# A nanobody against a transposase zinc-ribbon protein

The target is a transposase zinc-ribbon domain-containing protein from Bacteroidota.

Target sequence: MDEIFKIFKDIDLEAIRGMFPREEDCLKFLAQQKWKDGFVCRKCGHRNYCEGRMPSSRRCTRCKHEESAKAHTIFHHCRLPLPEAFALASVICRNPGISSYELARNLNLRQMTCWKLRKKIEECQQLLEKTEL

Starting nanobody, numbered sequentially along the chain: QVQLQESGGGLVQAGGSLRLSCAKSGRTVRIYLMGWFRQAPGKEREFVAAISSNGLYSNYADSVKGRFTILRDKGMNTAYLQMNSLEPEDTAVYYCAANTTGMWEESGYAFWGQGTQVTVSS

Predicted structure:
Amino acid sequence: MDEIFKIFKDIDLEAIRGMFPREEDCLKFLAQQKWKDGFVCRKCGHRNYCEGRMPSSRRCTRCKHEESAKAHTIFHHCRLPLPEAFALASVICRNPGISSYELARNLNLRQMTCWKLRKKIEECQQLLEKTEL
Amino acid sequence: QVQLQESGGGLVQAGGSLRLSCAKSGRTVRIYLMGWFRQAPGKEREFVAAISSNGLYSNYADSVKGRFTILRDKGMNTAYLQMNSLEPEDTAVYYCAANTTGMWEESGYAFWGQGTQVTVSS
């Protein structure tokens, strides 16, 4: 999770758009980051998987539970196309304190959409701070 | 002016390994991707692998996944391509490239090396 924020802080918006032009590109990144230390099935704890039906999803070989690349990330249930959600995340992470109104105008998005993703990012950052050793 | 110089190419038997290096020098420019392309005789140049400047994201052509690994140093001054389980079909001139756009496709890369020959014998 903390490494996901680093790509959005370290790389500017135009380069983010270049790296993640399609939903497939976004899903590959999320899967790579979420499972960089290996896959663990959330239902049964098994560590072996095969490819699921959705791009970059993983299916447990023991219990057959499938997990999407988006699941358990700040983008879960996000209604934006992922490339747009990545752009929004980039602006949020690079501009702490930017209002949802400014986000919406800068990215031509609805203010509520910007507010929802900002809240998810803030909640994730707060959880990371509490688990810091 | 950004300059890229490849090294580490050569002749290797099938099943063998090589590590290519690409050193960046010249002007300080913010590089977002550093990558490898290759051109086999009679074929068009194709994408092999690329890595982001912070090292957190890499992408590979399907033909090399699981066999090749792209690596970089912290300053993005050197990128490496570790090539394992080499096959005769990997024989090509390998080019290092870099961009400021983040685009994975060849057209997004503004800086290119001269290339290094990799030959994989049967």

All structures and binding effects here are model predictions, and experiments might show something different.

## CDR1 and the neighbouring loops

Does the binder swap Y32->L make it less sticky toward the target? Yes, it is predicted to be much less sticky. In CDR1, Y32 rests against target I11, D12 and A15 and hydrogen-bonds to D12. Leucine has no polar group to offer that aspartate, which may matter, but the design has no reliable pose to inspect. The starting design remains the reference, the best so far, on which each new design is built.

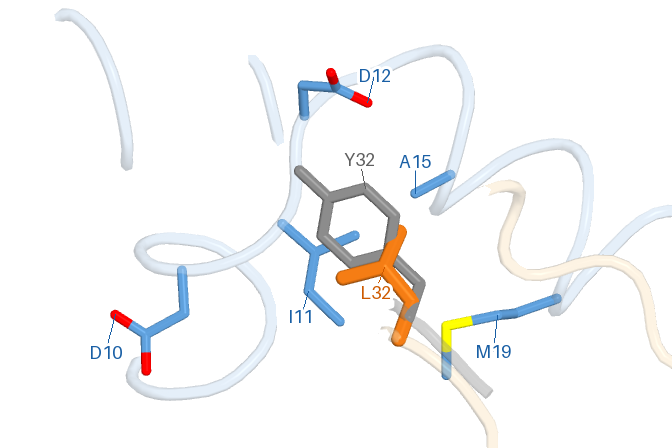
Y32->L near target I11, D12 and A15, with the old side chain gray, the new one orange and target residues blue. Dashes in these pictures mark polar contacts in a single prediction; the text counts only contacts that most of the models share.

What's the verdict on R30->F/Y32->R/S52->G/W104->F? Very unfavourable, with much weaker predicted binding and no dependable pose. In the reference, binder R30 hydrogen-bonds to the backbone of target D10, and W104 in CDR3 to that of target M19. Phenylalanine side chains can make neither bond. With Y32 and CDR2's S52 also changed, no single swap can be blamed.

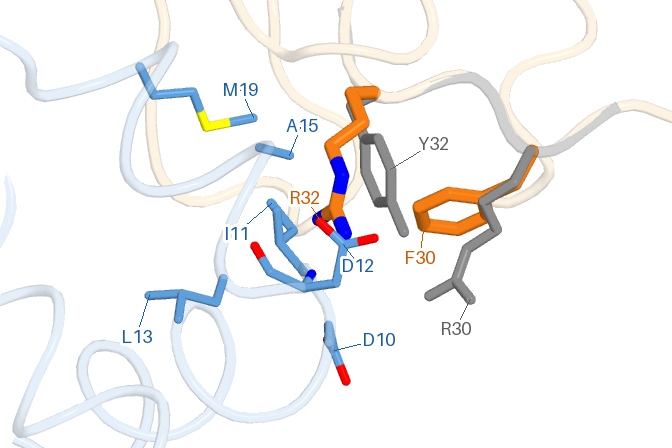
Y32->R and R30->F overlaid on the reference pose, near target D10, I11 and D12.

Does T101->S favour or disfavour binding? It disfavours binding in the model. This CDR3 threonine only grazes target E14, A15 and G18, and the serine design's placement is uncertain, so contacts do not explain the loss. Threonine's extra methyl group may help hold the loop's shape.

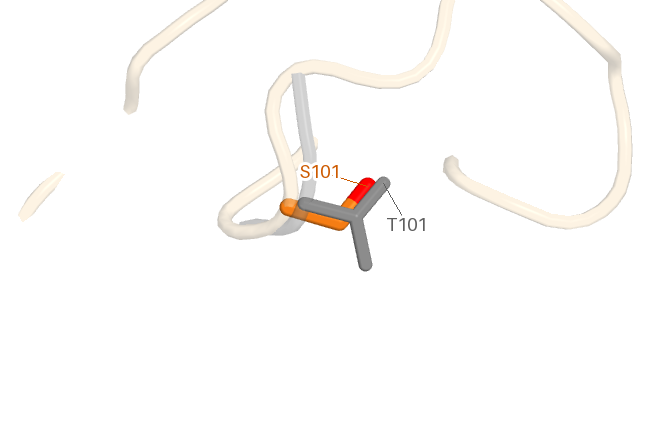
T101->S, with no target residue close enough to be drawn.

Would L33->F/S52->D/S53->V/G102->S help or hurt the interaction? It is predicted to hurt badly, leaving no trustworthy pose. Binder L33 lies against target M19, G102 shares a backbone hydrogen bond with it, and S52 and S53 skim target I11. Added bulk or charge could disturb this largely nonpolar patch, though the swaps' effects cannot be separated.

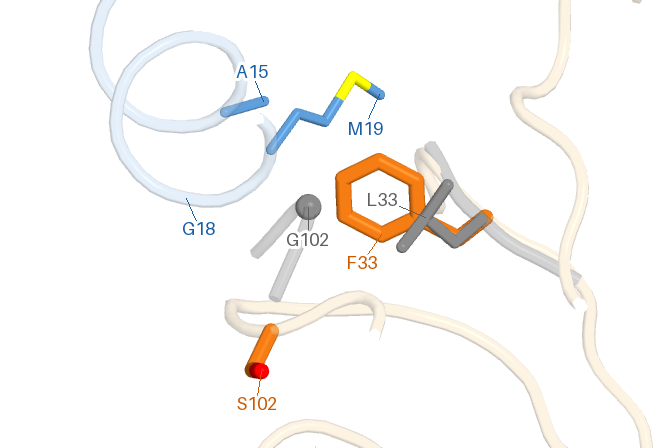
G102->S and L33->F overlaid on the reference pose, near target A15, G18 and M19.

With G102->I, does the binder become less sticky? Yes, far less in the prediction, and it finds no settled position. Glycine brings the CDR3 backbone within bonding distance of the backbone of target M19. A branched side chain probably crowds that approach or restricts the loop's turn.

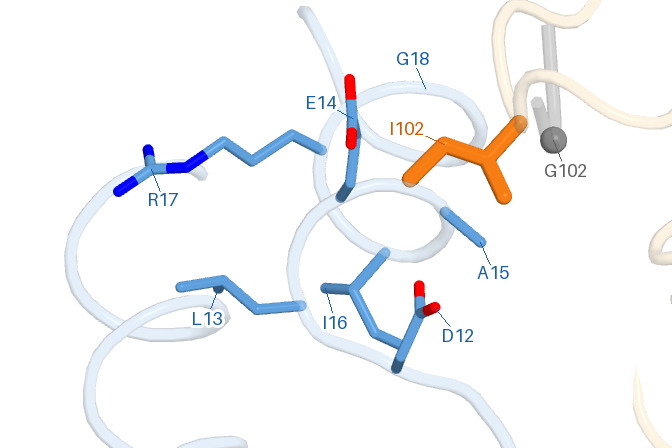
G102->I overlaid on the reference pose, near target E14, A15 and G18.

What's the verdict on Y32->H? Very favourable: predicted binding improves greatly. Histidine keeps tyrosine's packing against target I11, D12 and A15 and its hydrogen bond to D12, while binder R30 gains a salt bridge to D12. The smaller polar ring may let CDR1 settle better around this acidic residue. This design becomes the reference.

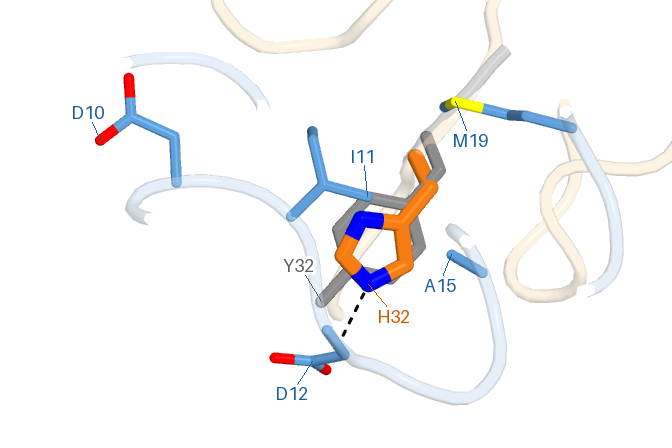
Y32->H beside target I11, D12 and A15.

## CDR3 along the target helix

Does M103->P favour or disfavour binding? It strongly disfavours predicted binding, and no convincing pose emerges. Binder M103 makes only glancing contact with target G18, so there is little packing to lose. More likely, proline's rigid ring distorts the backbone between G102 and W104, which both bond to target M19.

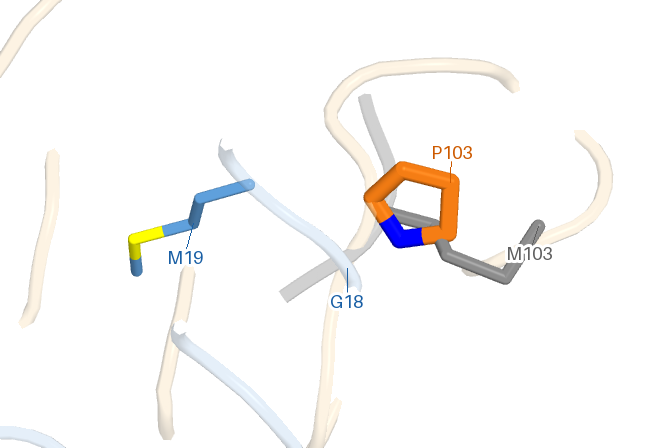
M103->P overlaid on the reference pose, near target G18 and M19.

Would W104->I help or hurt? It hurts, according to the model. Isoleucine still presses against target M19, but lacks the ring NH that lets tryptophan bond to that residue's backbone. In CDR2, L56 gains contact with target I7, while Y57 gains target M19 and loses Q32. Nonpolar contact alone seems a poor substitute for tryptophan's broad ring and hydrogen bond.

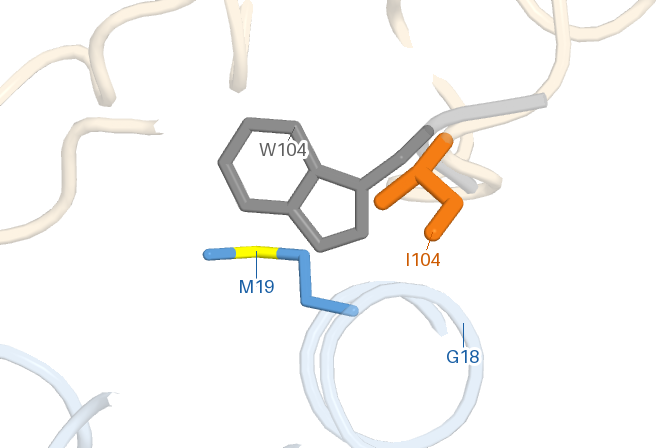
W104->I beside target G18 and M19.

Does T101->Y make the binder less sticky? Yes, much less by prediction, with no reliable pose. Threonine's faint contacts with target E14, A15 and G18 offer little explanation. Since smaller serine and larger tyrosine both fare poorly, threonine's particular shape may support CDR3.

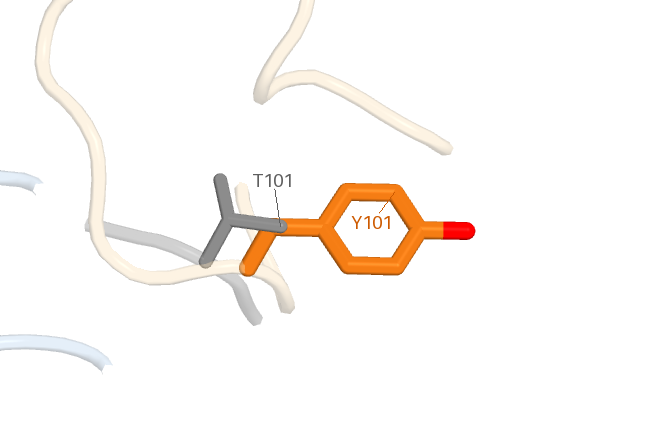
T101->Y overlaid on the reference pose, with no target residue near enough to show.

What's the verdict on M103->R? Favourable: modelled binding improves. Where methionine only brushes target G18, arginine packs against it. Glycine leaves an exposed spot on a helix, which arginine's long stem can plausibly cover while its charged tip stays in water. No new salt bridge appears. The reference now carries H32 and R103.

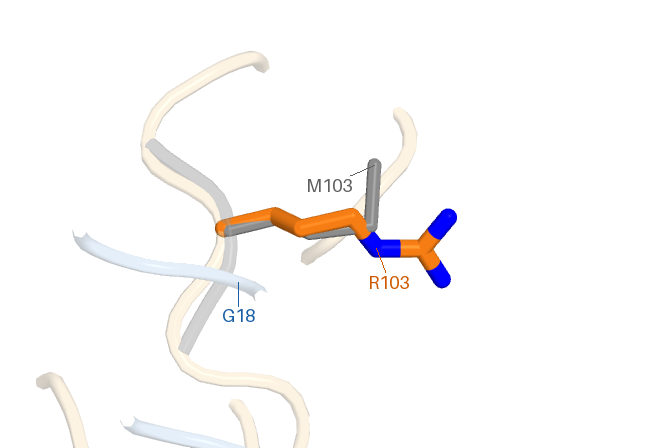
M103->R beside target G18.

## CDR2 and the surrounding contacts

Does H32->T/S52->I/S58->T/Y109->F favour or disfavour binding? It favours binding in the prediction. Binder I52 packs against target I7 and M19, which serine hardly reaches, and L56 also picks up I7. T58 keeps the backbone hydrogen bond to target Q32, and position 109 in CDR3 has no steady contact before or after.

There are losses too. Binder T32 retains only target A15, giving up I11 and the bond to D12, while L33's packing and G102's backbone bond with target M19 disappear. Better filling of the nonpolar patch may outweigh these, but no swap can be credited alone. The whole set passes into the reference.

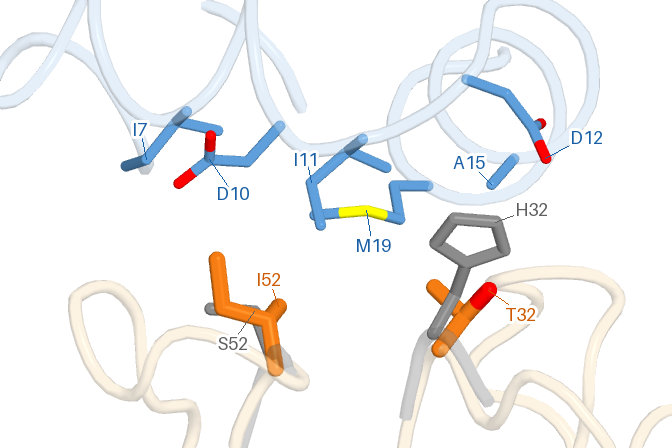
H32->T and S52->I near target I7, D12, A15 and M19.

Would L56->P help or hurt? It is expected to hurt. Binder L56 spans E3, K6 and I7 on the target's first helix, whereas proline reaches only E3. The backbone bond to target Q33 survives, and binder T32 gains contact with target I11 and M19, so leucine's lost reach is the likeliest cause.

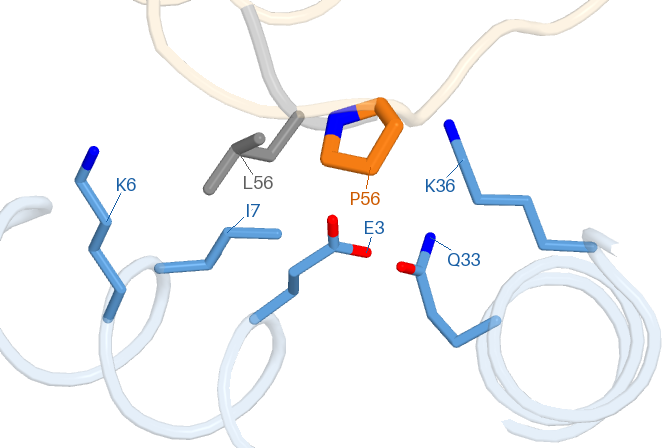
L56->P near target E3, K6, I7 and Q33.

With Y57->W, does the binder become less sticky? Yes, the computed loss is large. Binder Y57 nestles against target F20, F29 and Q32. Tryptophan keeps F29, reaches M19 and hydrogen-bonds to Q32, but loses F20, and binder W104 loses its bond to the M19 backbone. The larger ring apparently fits differently and unsettles a neighbouring contact, which its new bond does not repay.

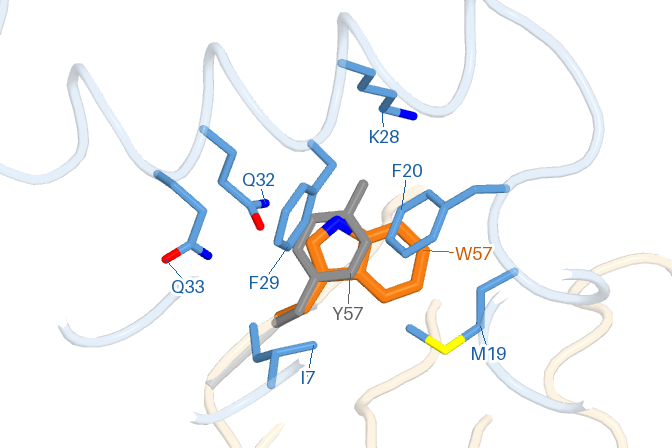
Y57->W among target M19, F20, F29 and Q32.

What's the verdict on T32->F/I52->L/T101->S/W104->L? Very unfavourable, with far weaker predicted binding and an uncertain pose. A large ring replaces binder T32 beside target A15, and I52 changes shape beside target I7 and M19. The design also repeats T101->S and removes tryptophan's hydrogen-bond donor, both costly in earlier designs, though their shares here are unknown.

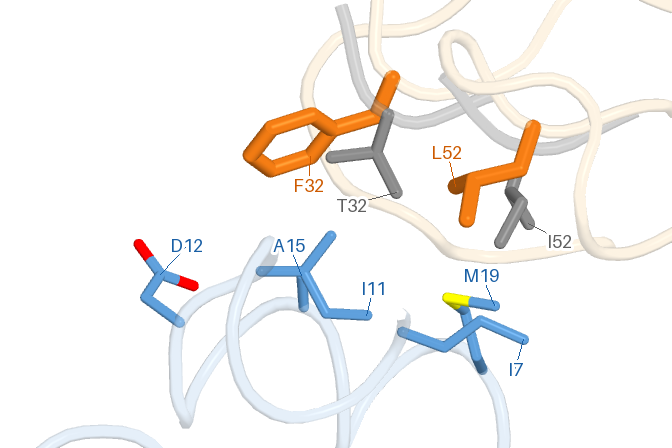
I52->L and T32->F near target I7, A15 and M19.

Does I52->L alone favour or disfavour binding? It does neither, as predicted binding is about the same. Leucine keeps target I7 and M19 and adds I11. Binder N54 loses its hydrogen bond to target D10, while binder R30 no longer sits near the like-charged target R94. These changes may cancel, and this swap alone seems unlikely to explain the previous design's drop. The reference keeps I52.

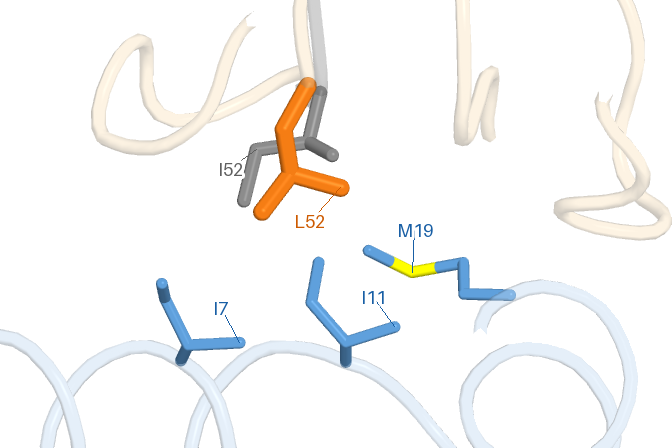
I52->L beside target I7, I11 and M19.

Would L56->F/Y57->H/T58->L/G102->R help or hurt? It hurts greatly in the model, which cannot place the binder with confidence. The CDR2 swaps reshape the stretch that meets target E3, K6, I7, F20, F29, Q32 and Q33. Arginine also adds bulk where binder G102 skims target A15, G18 and M19. Any of these could contribute.

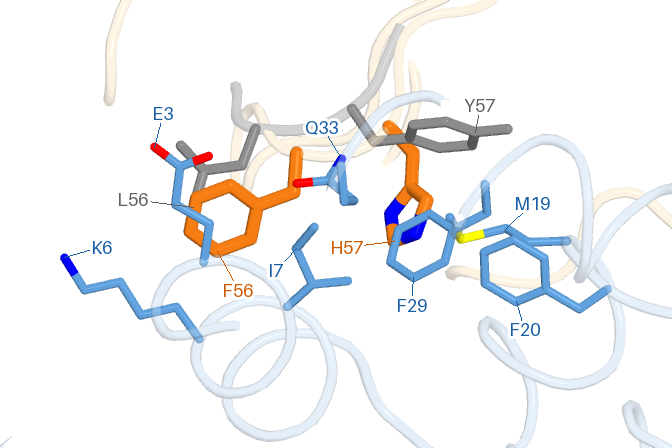
Y57->H and L56->F overlaid on the reference pose, near target I7, F20 and F29.

Does N54->E/L56->T/R103->I/W104->G make the binder less sticky? Yes, it is predicted to be far less sticky, with no dependable pose. Glutamate puts a negative charge where binder N54 bonds to the acidic target D10. The other swaps shorten side chains that cover the target's first helix, G18 and M19. Repulsion and lost packing are both plausible, but neither is isolated.

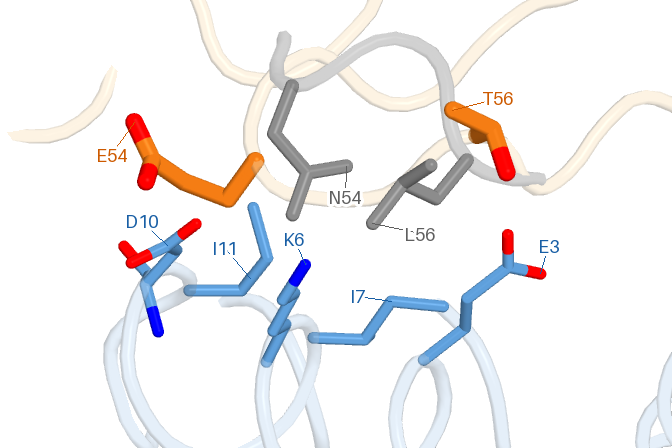
L56->T and N54->E overlaid on the reference pose, near target K6, I7 and D10.

What's the verdict on R30->L/L56->T/Y57->E/W104->Y? Very unfavourable: computed binding is much weaker and the pose is unresolved. Replacing binder R30 removes a positive charge near target R94. However, glutamate brings charge to the site beside target F20 and F29, threonine shortens L56, and tyrosine cannot copy W104's geometry at target M19. These changes probably outweigh any relief, though their separate effects are unknown.

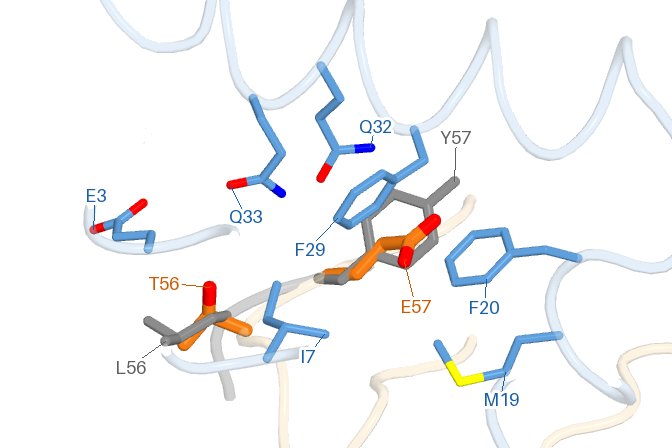
Y57->E and L56->T overlaid on the reference pose, near target I7, F20 and F29.

## The interface as a whole

The best design carries Y32->T/S52->I/S58->T/M103->R/Y109->F relative to the start. It has a confidently modelled interface and far better predicted binding.

Its sequence is: QVQLQESGGGLVQAGGSLRLSCAKSGRTVRITLMGWFRQAPGKEREFVAAIISNGLYTNYADSVKGRFTILRDKGMNTAYLQMNSLEPEDTAVYYCAANTTGRWEESGFAFWGQGTQVTVSS

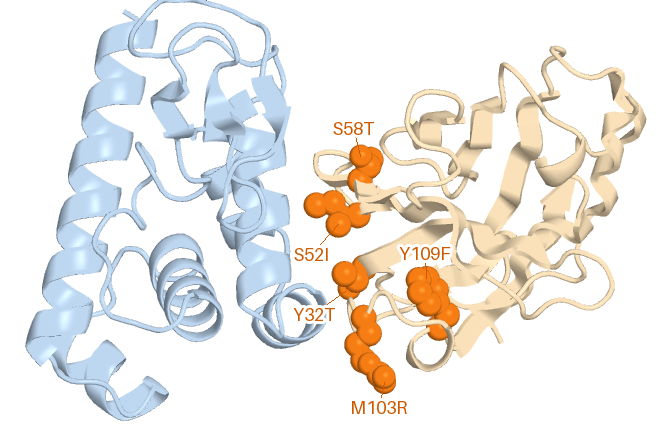
The final complex, with the target pale blue, the binder pale orange and the side chains that differ from the start as orange spheres.

The predictions favour a CDR2 that covers the target's nonpolar surface with closely fitting side chains. That means isoleucine or leucine at binder position 52 against target I7 and M19, leucine at 56 along the first helix, and tyrosine at 57 against target F20 and F29. Hydrogen bonds border this patch, from binder N54 to target D10 and from the backbone at 56 and 58 to target Q33 and Q32.

In CDR3, the predictions favour tryptophan at 104, which both packs against and bonds to target M19, and arginine at 103 over target G18. T101 and G102 seem best kept despite their light contact. In CDR1, position 32 appears to suit a modest polar side chain, with histidine preferred to tyrosine and threonine accepted alongside other swaps.

The swaps to avoid, by prediction, are leucine at 32, proline at 56 or 103, tryptophan at 57, serine or tyrosine at 101, and isoleucine at 102 or 104. Binder R30 and framework K65 remain near like charges on target R94 and K28, and no design tests changing either on its own.